The starting design is an antibody Fv modelled against a DUF2511 domain-containing protein from Pseudomonas. All structures and effects described here come from computational prediction, not measurement, and real binding may differ.

Target sequence: MLKEMVGTGLLLAAFALVGCSGQDEGKEVSAKDFGDDWPFTVSSVQLFCEPNPPKAFMKAPDGSFYALNASAKRFAQQRGWLEVKRVLKPSRWIEGVPADYLTISQQAIELCPQS

Starting design: VH: EVQLQQSGPELVKPGASVKMSCKASGYYFTNYIMHWVKQKPGQGLEWIGYIDPDYGTTKYNEKFKGKATLTSDKSSSTAYMELSSLTSEDSAVYYCARGATGAYWGQGTLVTVSA VL: DIVMTQSPATLSVTPGDRVSLSCRASQSVSNNLHWYRQKSHESPRLLIKYASERMSGIPSRFSGSGSGSDFTLSINSVEPEDVGVYYCQNNVLLKLTFGSGTKLEIK

A model of the two together, with the target as the first chain:
């Protein structure tokens, strides 16, 4: 009868949580590449795509995640993804409208296979 | 597999309007923008605009504002372009192309404007 | 507006030749530069996206290089099936801007 030799067995459950070490670094995009057309109130984000269906999302510097497309918004509650409007600047072109982030969303969805 | 099937050729008179279609299959229609591109015989490619079928929002090349109107129908996964006040300068092949880079193209719709 | 200048306008080569097609943007597009080939009576086909990423199914003889405003498409051994018009395109702010094209012909 072997004693429990791996007290880290609970850490292996936390290792599923530590899949953060296997957490993919997303595609970095930053304000410097977009100039005045950068849509977010943060200076950089990491882009991701979860397939089936393709769910575009991003990670802000504070560790928060935001949904970027229709499919991601449908899964946002289950994934803990926030509404992107929380980090959008106002539009430079249309008063009362948030900045357009479609370029970013379209880049993120290309990270899924089949793009 | 991603497919974009465009409507058949159109022979129309000057001053008339024409509406063509681009039916999408093999992907989530609302996740990707749809571009429209003009090519006159023996000439290069000219961007007309795009539609984001998620929100129905559009962006146009200034040259085509008032000439082209882009719409889409989520229920049929179909994008449309209407050209108004046709002249001989509108005689061309018109393509739809999906996604940020324009990675997937329809087969084109030939429009011939003839008195 | 960003102007895309392609050179040469026409390139006549013998099968097996190594060729380079040039695309210059009037201002930096970072890596938002893409290459297409259009064969006669066909839709354009994306060959290279984001300056250097070869699309699936594109032969390894095709490669792209450059960044910013100067880009090159290389074909290291031209085959007869490679005839067509090659366009560069930038998609900055999702506006598709095409160069005037380089026609590749086989002698």
């Amino acid at each position: 009868m072997l004693k429990e030799m791996v007290g880290t067995g609970l850490l292996l459950a936390a290792f599923a949580l530590v899949g953060c070490s296997g957490q993919d670094e997303g595609k970095e995009v930053s304000a410097k590449d977009f100039g005045d057309d950068w849509p977010f109130t943060v200076s950089s984000v990491q882009l991701f795509c979860e397939p089936n269906p393709p769910k575009a999302f991003m990670k802000a510097p504070d560790g928060s995640f935001y949904a970027l497309n229709a499919s991601a918004k449908r899964f946002a509650q289950q994934r803990g993804w926030l509404e992107v409007k929380r980090v959008l600047k106002p539009s430079r072109w249309i008063e009362g409208v948030p900045a357009d982030y479609l370029t970013i969303s379209q880049q993120a969805i290309e990270l899924c296979p089949q793009s | 597999e991603v497919q974009l099937q465009q409507s058949g050729p159109e022979l129309v008179k000057p001053g008339a309007s024409v509406k063509m279609s681009c039916k999408a299959s093999g992907y989530y229609f609302t996740n990707y923008i749809m571009h429209w591109v003009k090519q006159k015989p023996g000439q290069g490619l000219e961007w007309i605009g795009y539609i984001d079928p998620d929100y129905g929002t559009t962006k146009y090349n200034e040259k085509f504002k008032g000439k082209a109107t882009l719409t889409s129908d989520k229920s049929s996964s179909t994008a449309y372009m209407e050209l108004s006040s046709l002249t001989s300068e509108d005689s061309a092949v018109y393509y739809c192309a999906r996604g940020a880079t324009g990675a997937y193209w329809g087969q084109g719709t030939l429009v011939t404007v003839s008195a | 507006d960003i102007v895309m200048t392609q050179s040469p306008a026409t390139l006549s080569v013998t099968p097996g030749d190594r060729v380079s097609l040039s695309c210059r943007a009037s201002q930096s597009v970072s890596n938002n530069l893409h290459w297409y080939r259009q064969k006669s009576h066909e839709s354009p086909r994306l060959l290279i996206k984001y300056a250097s990423e070869r699309m699936s199914g594109i032969p390894s003889r095709f490669s792209g290089s450059g960044s910013g405003s100067d880009f090159t498409l290389s074909i290291n051994s031209v085959e007869p099936e490679d005839v067509g018009v090659y366009y560069c395109q930038n998609n900055v702010l999702l506006k598709l801007t095409f160069g005037s094209g380089t026609k590749l012909e086989i002698k």

Residues are numbered sequentially along each chain, not by an antibody scheme. Both chains sit against the target helix that carries Leu102 to Glu110. Heavy-chain Tyr32, Ile33, Tyr50, Asp52 and Ala100 rest on it, as does light-chain Leu94, while light-chain Tyr50 hydrogen-bonds to target Glu110. Heavy-chain Asn31 bridges this helix and target Asn69 and Ser71. Farther out, heavy-chain Tyr28 covers target Pro53 and Pro54, heavy-chain Tyr55 hydrogen-bonds to target Lys73, and light-chain Leu93 touches target Asp37.

## Trial 1: Heavy-chain 32

Once methionine is introduced in place of heavy-chain Tyr32, the Fv is predicted to become a far weaker binder than the parent, here the starting design. The tyrosine lies against target Ile109, whereas the variant has no reliable placement on the target. A flexible side chain probably cannot stand in for the broad, rigid ring.

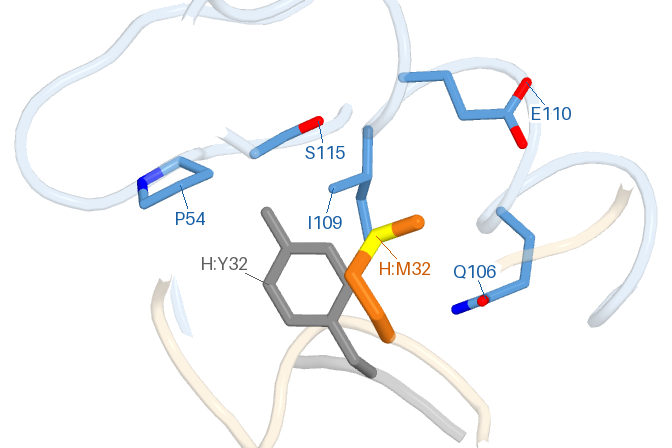
Methionine (orange) in place of heavy-chain Tyr32 (gray), with target residues including Pro54, Gln106 and Ile109 in blue. The close-ups each come from a single predicted structure, whose polar contacts are dashed; the description keeps to bonds found in a majority of the models.

## Trial 2: Light-chain 94

With tyrosine in place of light-chain Leu94, the modelled interaction loses much of the parent's strength. The leucine nestles among target Leu102, Thr103 and Gln106. A large ring may not fit there, though the variant's binding geometry is too uncertain to confirm this.

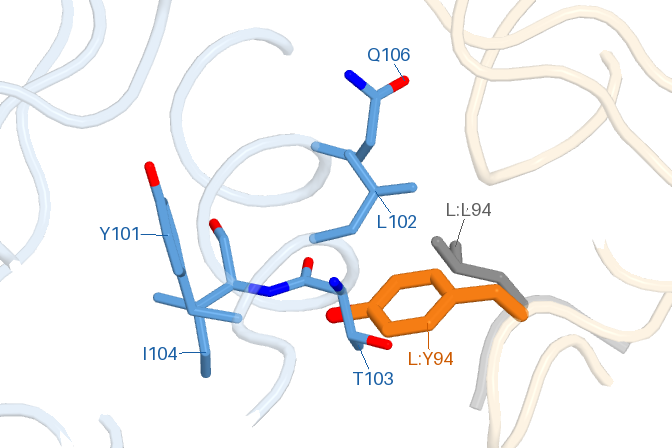
Tyrosine in place of light-chain Leu94, overlaid on the parent's pose near target Leu102, Thr103 and Gln106.

## Trial 3: Light-chain 94

Against the parent, the variant with isoleucine in place of light-chain Leu94 loses heavily on predicted affinity. No dependable arrangement replaces leucine's fit against target Leu102, Thr103 and Gln106. Isoleucine has the same size and is also nonpolar, but branches nearer the backbone, which suggests that this site is sensitive to shape.

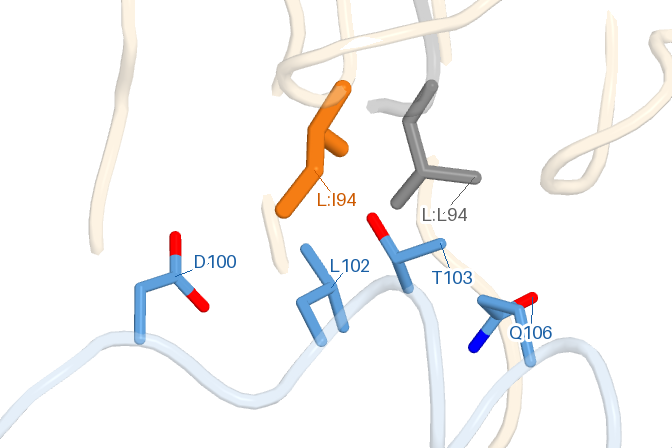
Isoleucine in place of light-chain Leu94, beside target Leu102, Thr103 and Gln106.

## Trial 4: Heavy-chain 32 and 54, light-chain 50

Aspartate in place of heavy-chain Tyr32, glutamate in place of heavy-chain Asp54 and phenylalanine in place of light-chain Tyr50 are together expected to strongly disfavor binding relative to the parent. The variant finds no clear docking position. It lacks both the ring that meets target Ile109 and the hydroxyl that can bond to target Glu110. Those losses seem likelier causes than lengthening heavy-chain Asp54, which only grazes target Ala70, but the effects cannot be separated.

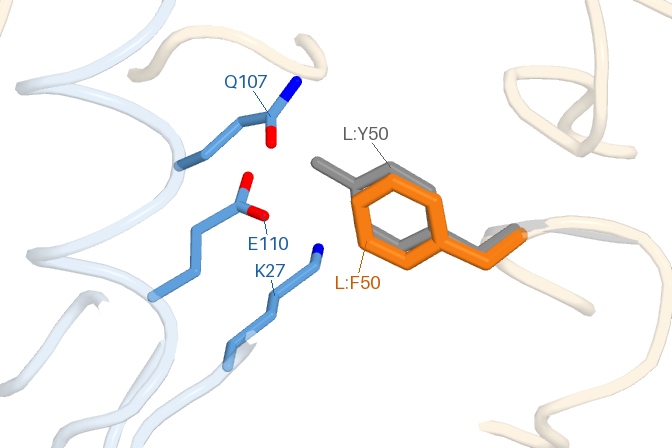
Phenylalanine in place of light-chain Tyr50, overlaid on the parent's pose near target Lys27, Gln107 and Glu110.

## Trial 5: Heavy-chain 28, 55 and 100

Once the heavy chain carries leucine in place of Tyr28, leucine in place of Tyr55 and aspartate in place of Ala100, predicted binding becomes far weaker than the parent's. The original residues meet target Pro53 and Pro54, Lys73, and Gln106, respectively, and the new contacts cannot be assigned. Removing two rings could be costly, as could forcing a charge into alanine's small space.

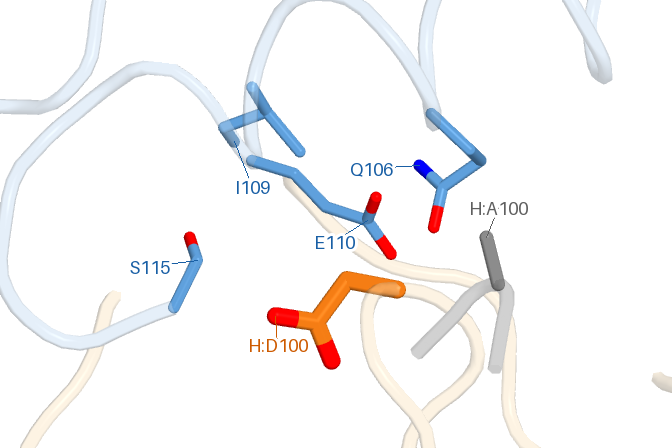
Aspartate in place of heavy-chain Ala100, overlaid on the parent's pose near target Gln106, Ile109 and Glu110.

## Trial 6: Light-chain 94

The interaction made with lysine in place of light-chain Leu94 is computed to lose a great deal of strength against the parent. The packing on target Leu102, Thr103 and Gln106 again gives way to a poorly defined complex. Burying a charge may hurt, but the likely thread linking tyrosine, isoleucine and lysine is that none reproduces leucine's shape.

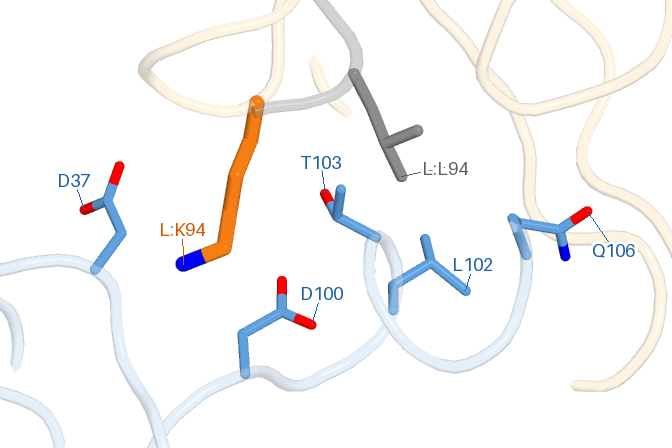
Lysine in place of light-chain Leu94, near target Asp37, Asp100, Leu102, Thr103 and Gln106.

## Trial 7: Heavy-chain 98

Against the parent, leucine in place of heavy-chain Arg98 loses by a wide margin on expected affinity. The arginine only brushes target Gln114, and the variant cannot be placed reliably, so contacts do not explain the result. Sitting at the base of CDR-H3, the arginine may support that loop's conformation.

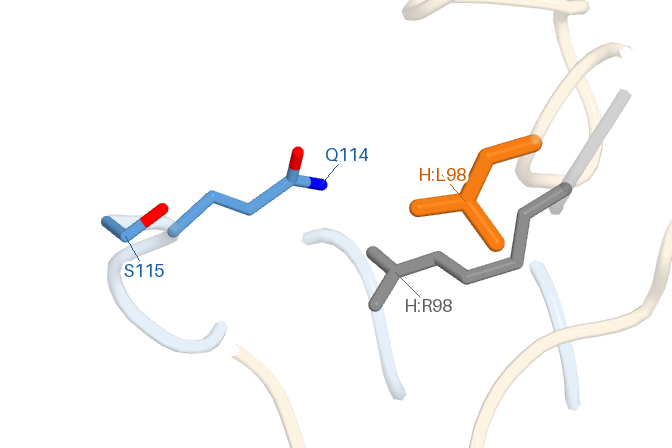
Leucine in place of heavy-chain Arg98, near target Gln114 and Ser115.

## Trial 8: Heavy-chain 33

Proline in place of heavy-chain Ile33 is predicted to disfavor binding compared with the parent. It still touches target Leu102 and Gln106, but the backbone hydrogen bond to Gln106 disappears, consistent with proline having no amide hydrogen. Light-chain Tyr50 also stops packing against target Glu110.

These losses apparently outweigh a new salt bridge from heavy-chain Asp54 to target Lys73 and new hydrogen bonds from heavy-chain Asn31 to the target Ser71 backbone and from heavy-chain Tyr55 to target Tyr101.

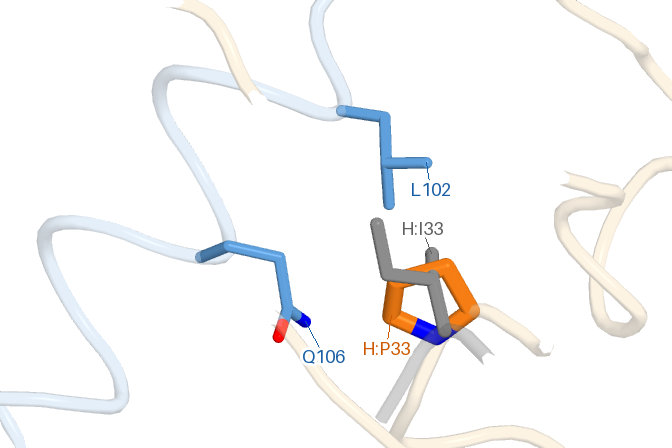
Proline in place of heavy-chain Ile33, beside target Leu102 and Gln106.

## Trial 9: Heavy-chain 55

Once glutamate is introduced in place of heavy-chain Tyr55, the Fv is expected to bind more weakly than the parent. Although glutamate could in principle pair with target Lys73, it makes no lasting contact, perhaps because it lacks tyrosine's reach. The hydrogen bond to that lysine goes, along with the packing of light-chain Tyr50 on target Glu110.

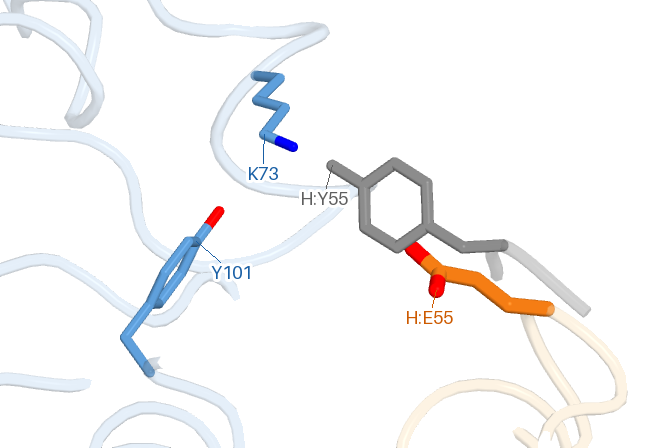
Glutamate in place of heavy-chain Tyr55, near target Lys73 and Tyr101.

## Trial 10: Heavy-chain 32

With serine in place of heavy-chain Tyr32, the modelled interaction falls far below the parent's strength. No trustworthy complex emerges, and serine is probably too small to cover target Ile109 as tyrosine does. Taken with the methionine result, this points to a need for the ring.

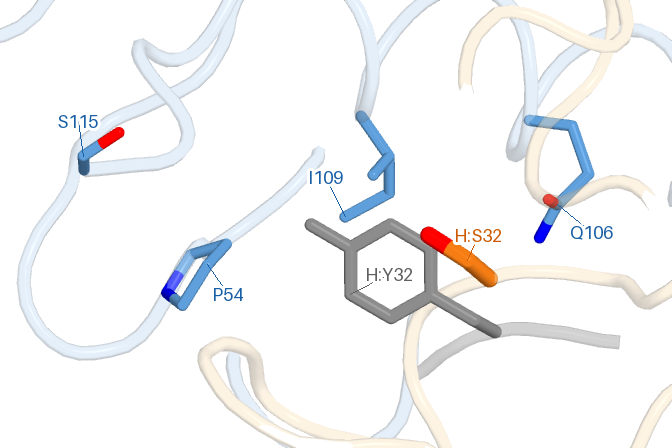
Serine in place of heavy-chain Tyr32, near target Pro54, Gln106 and Ile109.

## Trial 11: Light-chain 32

Against the parent, the variant with tyrosine in place of light-chain Asn32 wins on predicted affinity and becomes the new parent. Asparagine scarcely reaches target Gln107, whereas tyrosine hydrogen-bonds to it and lies against both it and target Phe34. A ring tipped with a hydroxyl seems well matched to this mixed aromatic and polar patch.

Elsewhere, light-chain Ser30 now touches and hydrogen-bonds to target Asp33, and heavy-chain Thr101 gains a hydrogen bond to target Glu110.

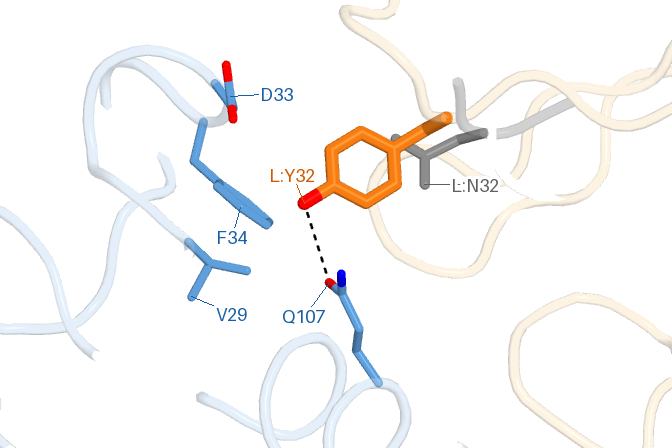
Tyrosine in place of light-chain Asn32, near target Asp33, Phe34 and Gln107.

## Trial 12: Light-chain 95

Arginine in place of light-chain Lys95 has a roughly neutral influence on computed binding, and the parent is kept. Neither side chain engages the target consistently and the positive charge is preserved, which probably explains why so little changes.

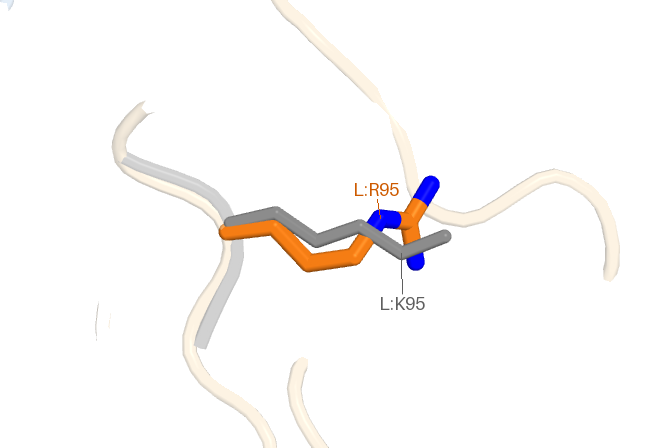
Arginine in place of light-chain Lys95, with no target residue near enough to show.

## Trial 13: Heavy-chain 54, light-chain 31 and 93

Once glutamine is introduced in place of heavy-chain Asp54, lysine in place of light-chain Asn31 and asparagine in place of light-chain Leu93, the Fv is predicted to bind more tightly than the parent. All three mutations carry forward.

The glutamine settles against target Ala70, which the shorter aspartate hardly reaches. The asparagine exchanges leucine's packing on target Asp37 for a hydrogen bond, while light-chain position 31 has no steady contact before or after. Heavy-chain Asp52 loses its contact with target Leu102. Either new interaction could help, but no mutation is tested alone.

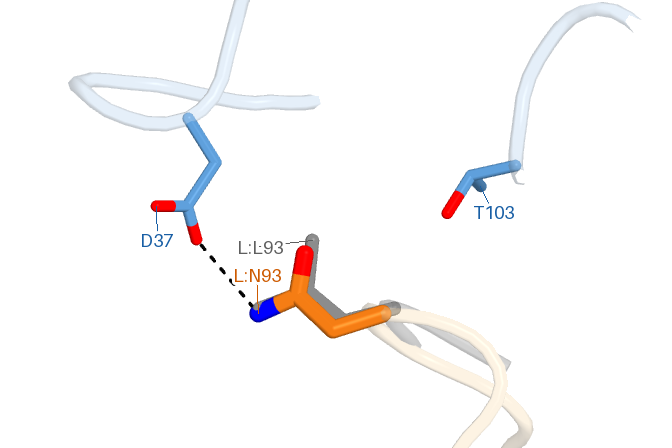
Asparagine in place of light-chain Leu93, near target Asp37 and Thr103.

## Trial 14: Heavy-chain 31 and 102, light-chain 93

With glutamate in place of heavy-chain Asn31, leucine in place of heavy-chain Gly102 and leucine back in place of light-chain Asn93, the modelled interaction gains strength over the parent. This variant becomes the parent.

The glutamate keeps asparagine's hydrogen bond to target Ser71 and its backbone bond to target Gln106. It adds a salt bridge to target Arg74 and hydrogen bonds to target Asn69 and the Ser71 backbone. It also leaves target Ile109, and rests on target Pro54 instead of bonding to its backbone. A carboxylate plausibly suits this cluster of hydrogen-bond donors and positive charge.

Light-chain Leu93 trades the hydrogen bond to target Asp37 for packing on that residue and target Phe34. Heavy-chain position 102 still makes no lasting contact, although neighboring Thr101 now presses against target Glu110. The credit belongs to the set, however appealing the salt bridge looks.

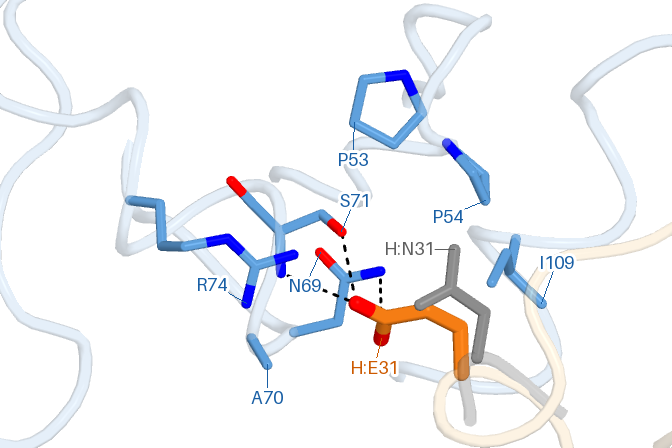
Glutamate in place of heavy-chain Asn31, near target Pro54, Asn69, Ser71 and Arg74.

## Trial 15: Heavy-chain 33 and 54, light-chain 30

Against the parent, the variant with methionine in place of heavy-chain Ile33, phenylalanine in place of heavy-chain Gln54 and lysine in place of light-chain Ser30 loses badly on expected affinity and is dropped. In the parent, these positions meet target Leu102 and Gln106, Ala70, and Asp33, respectively. Longer or bulkier replacements may crowd those sites, but the variant's placement is unresolved and no single mutation can be blamed.

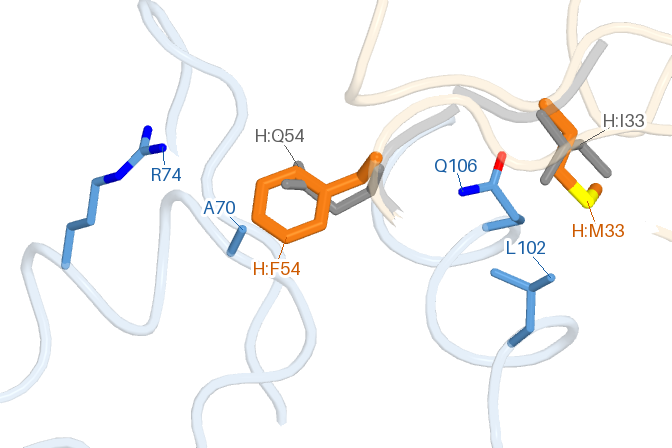
Methionine in place of heavy-chain Ile33 and phenylalanine in place of heavy-chain Gln54, near target Ala70, Arg74, Leu102 and Gln106.

## The resulting design

The best design comes from trial 14, with a confidently modelled interface and far better predicted binding than the start. It differs from the start at heavy-chain Glu31, Gln54 and Leu102 and light-chain Lys31 and Tyr32.

Final design: VH: EVQLQQSGPELVKPGASVKMSCKASGYYFTEYIMHWVKQKPGQGLEWIGYIDPQYGTTKYNEKFKGKATLTSDKSSSTAYMELSSLTSEDSAVYYCARGATLAYWGQGTLVTVSA VL: DIVMTQSPATLSVTPGDRVSLSCRASQSVSKYLHWYRQKSHESPRLLIKYASERMSGIPSRFSGSGSGSDFTLSINSVEPEDVGVYYCQNNVLLKLTFGSGTKLEIK

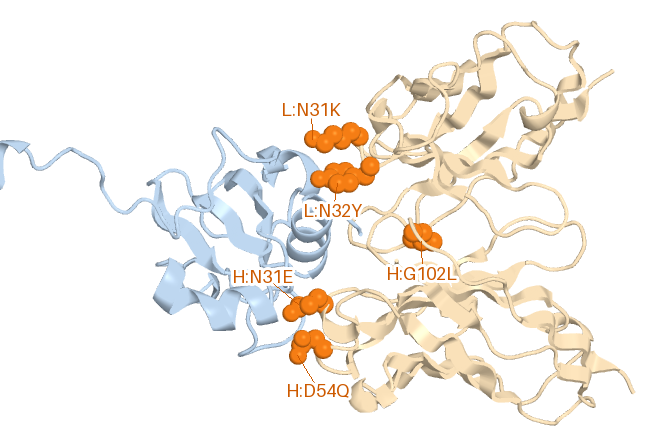
The final complex, with the target in pale blue, the binder in pale orange and side chains that differ from the start as orange spheres.

## What the target wants

The predictions favor a close fit along the target helix from Leu102 to Glu110. That means a ring at heavy-chain 32 against target Ile109, leucine at light-chain 94, and a nonpolar residue at heavy-chain 33 whose backbone can bond to target Gln106. They also favor keeping heavy-chain Arg98, which hydrogen-bonds to target Gln114 in the final design.

The clearest predicted gain is tyrosine at light-chain 32, reaching target Phe34 and Gln107. Glutamate at heavy-chain 31, facing target Arg74, and glutamine at heavy-chain 54, against target Ala70, also look useful, though each is supported only in combination.

The predictions argue against methionine or serine at heavy-chain 32, proline at heavy-chain 33, glutamate at heavy-chain 55, leucine at heavy-chain 98, and tyrosine, lysine or even isoleucine at light-chain 94.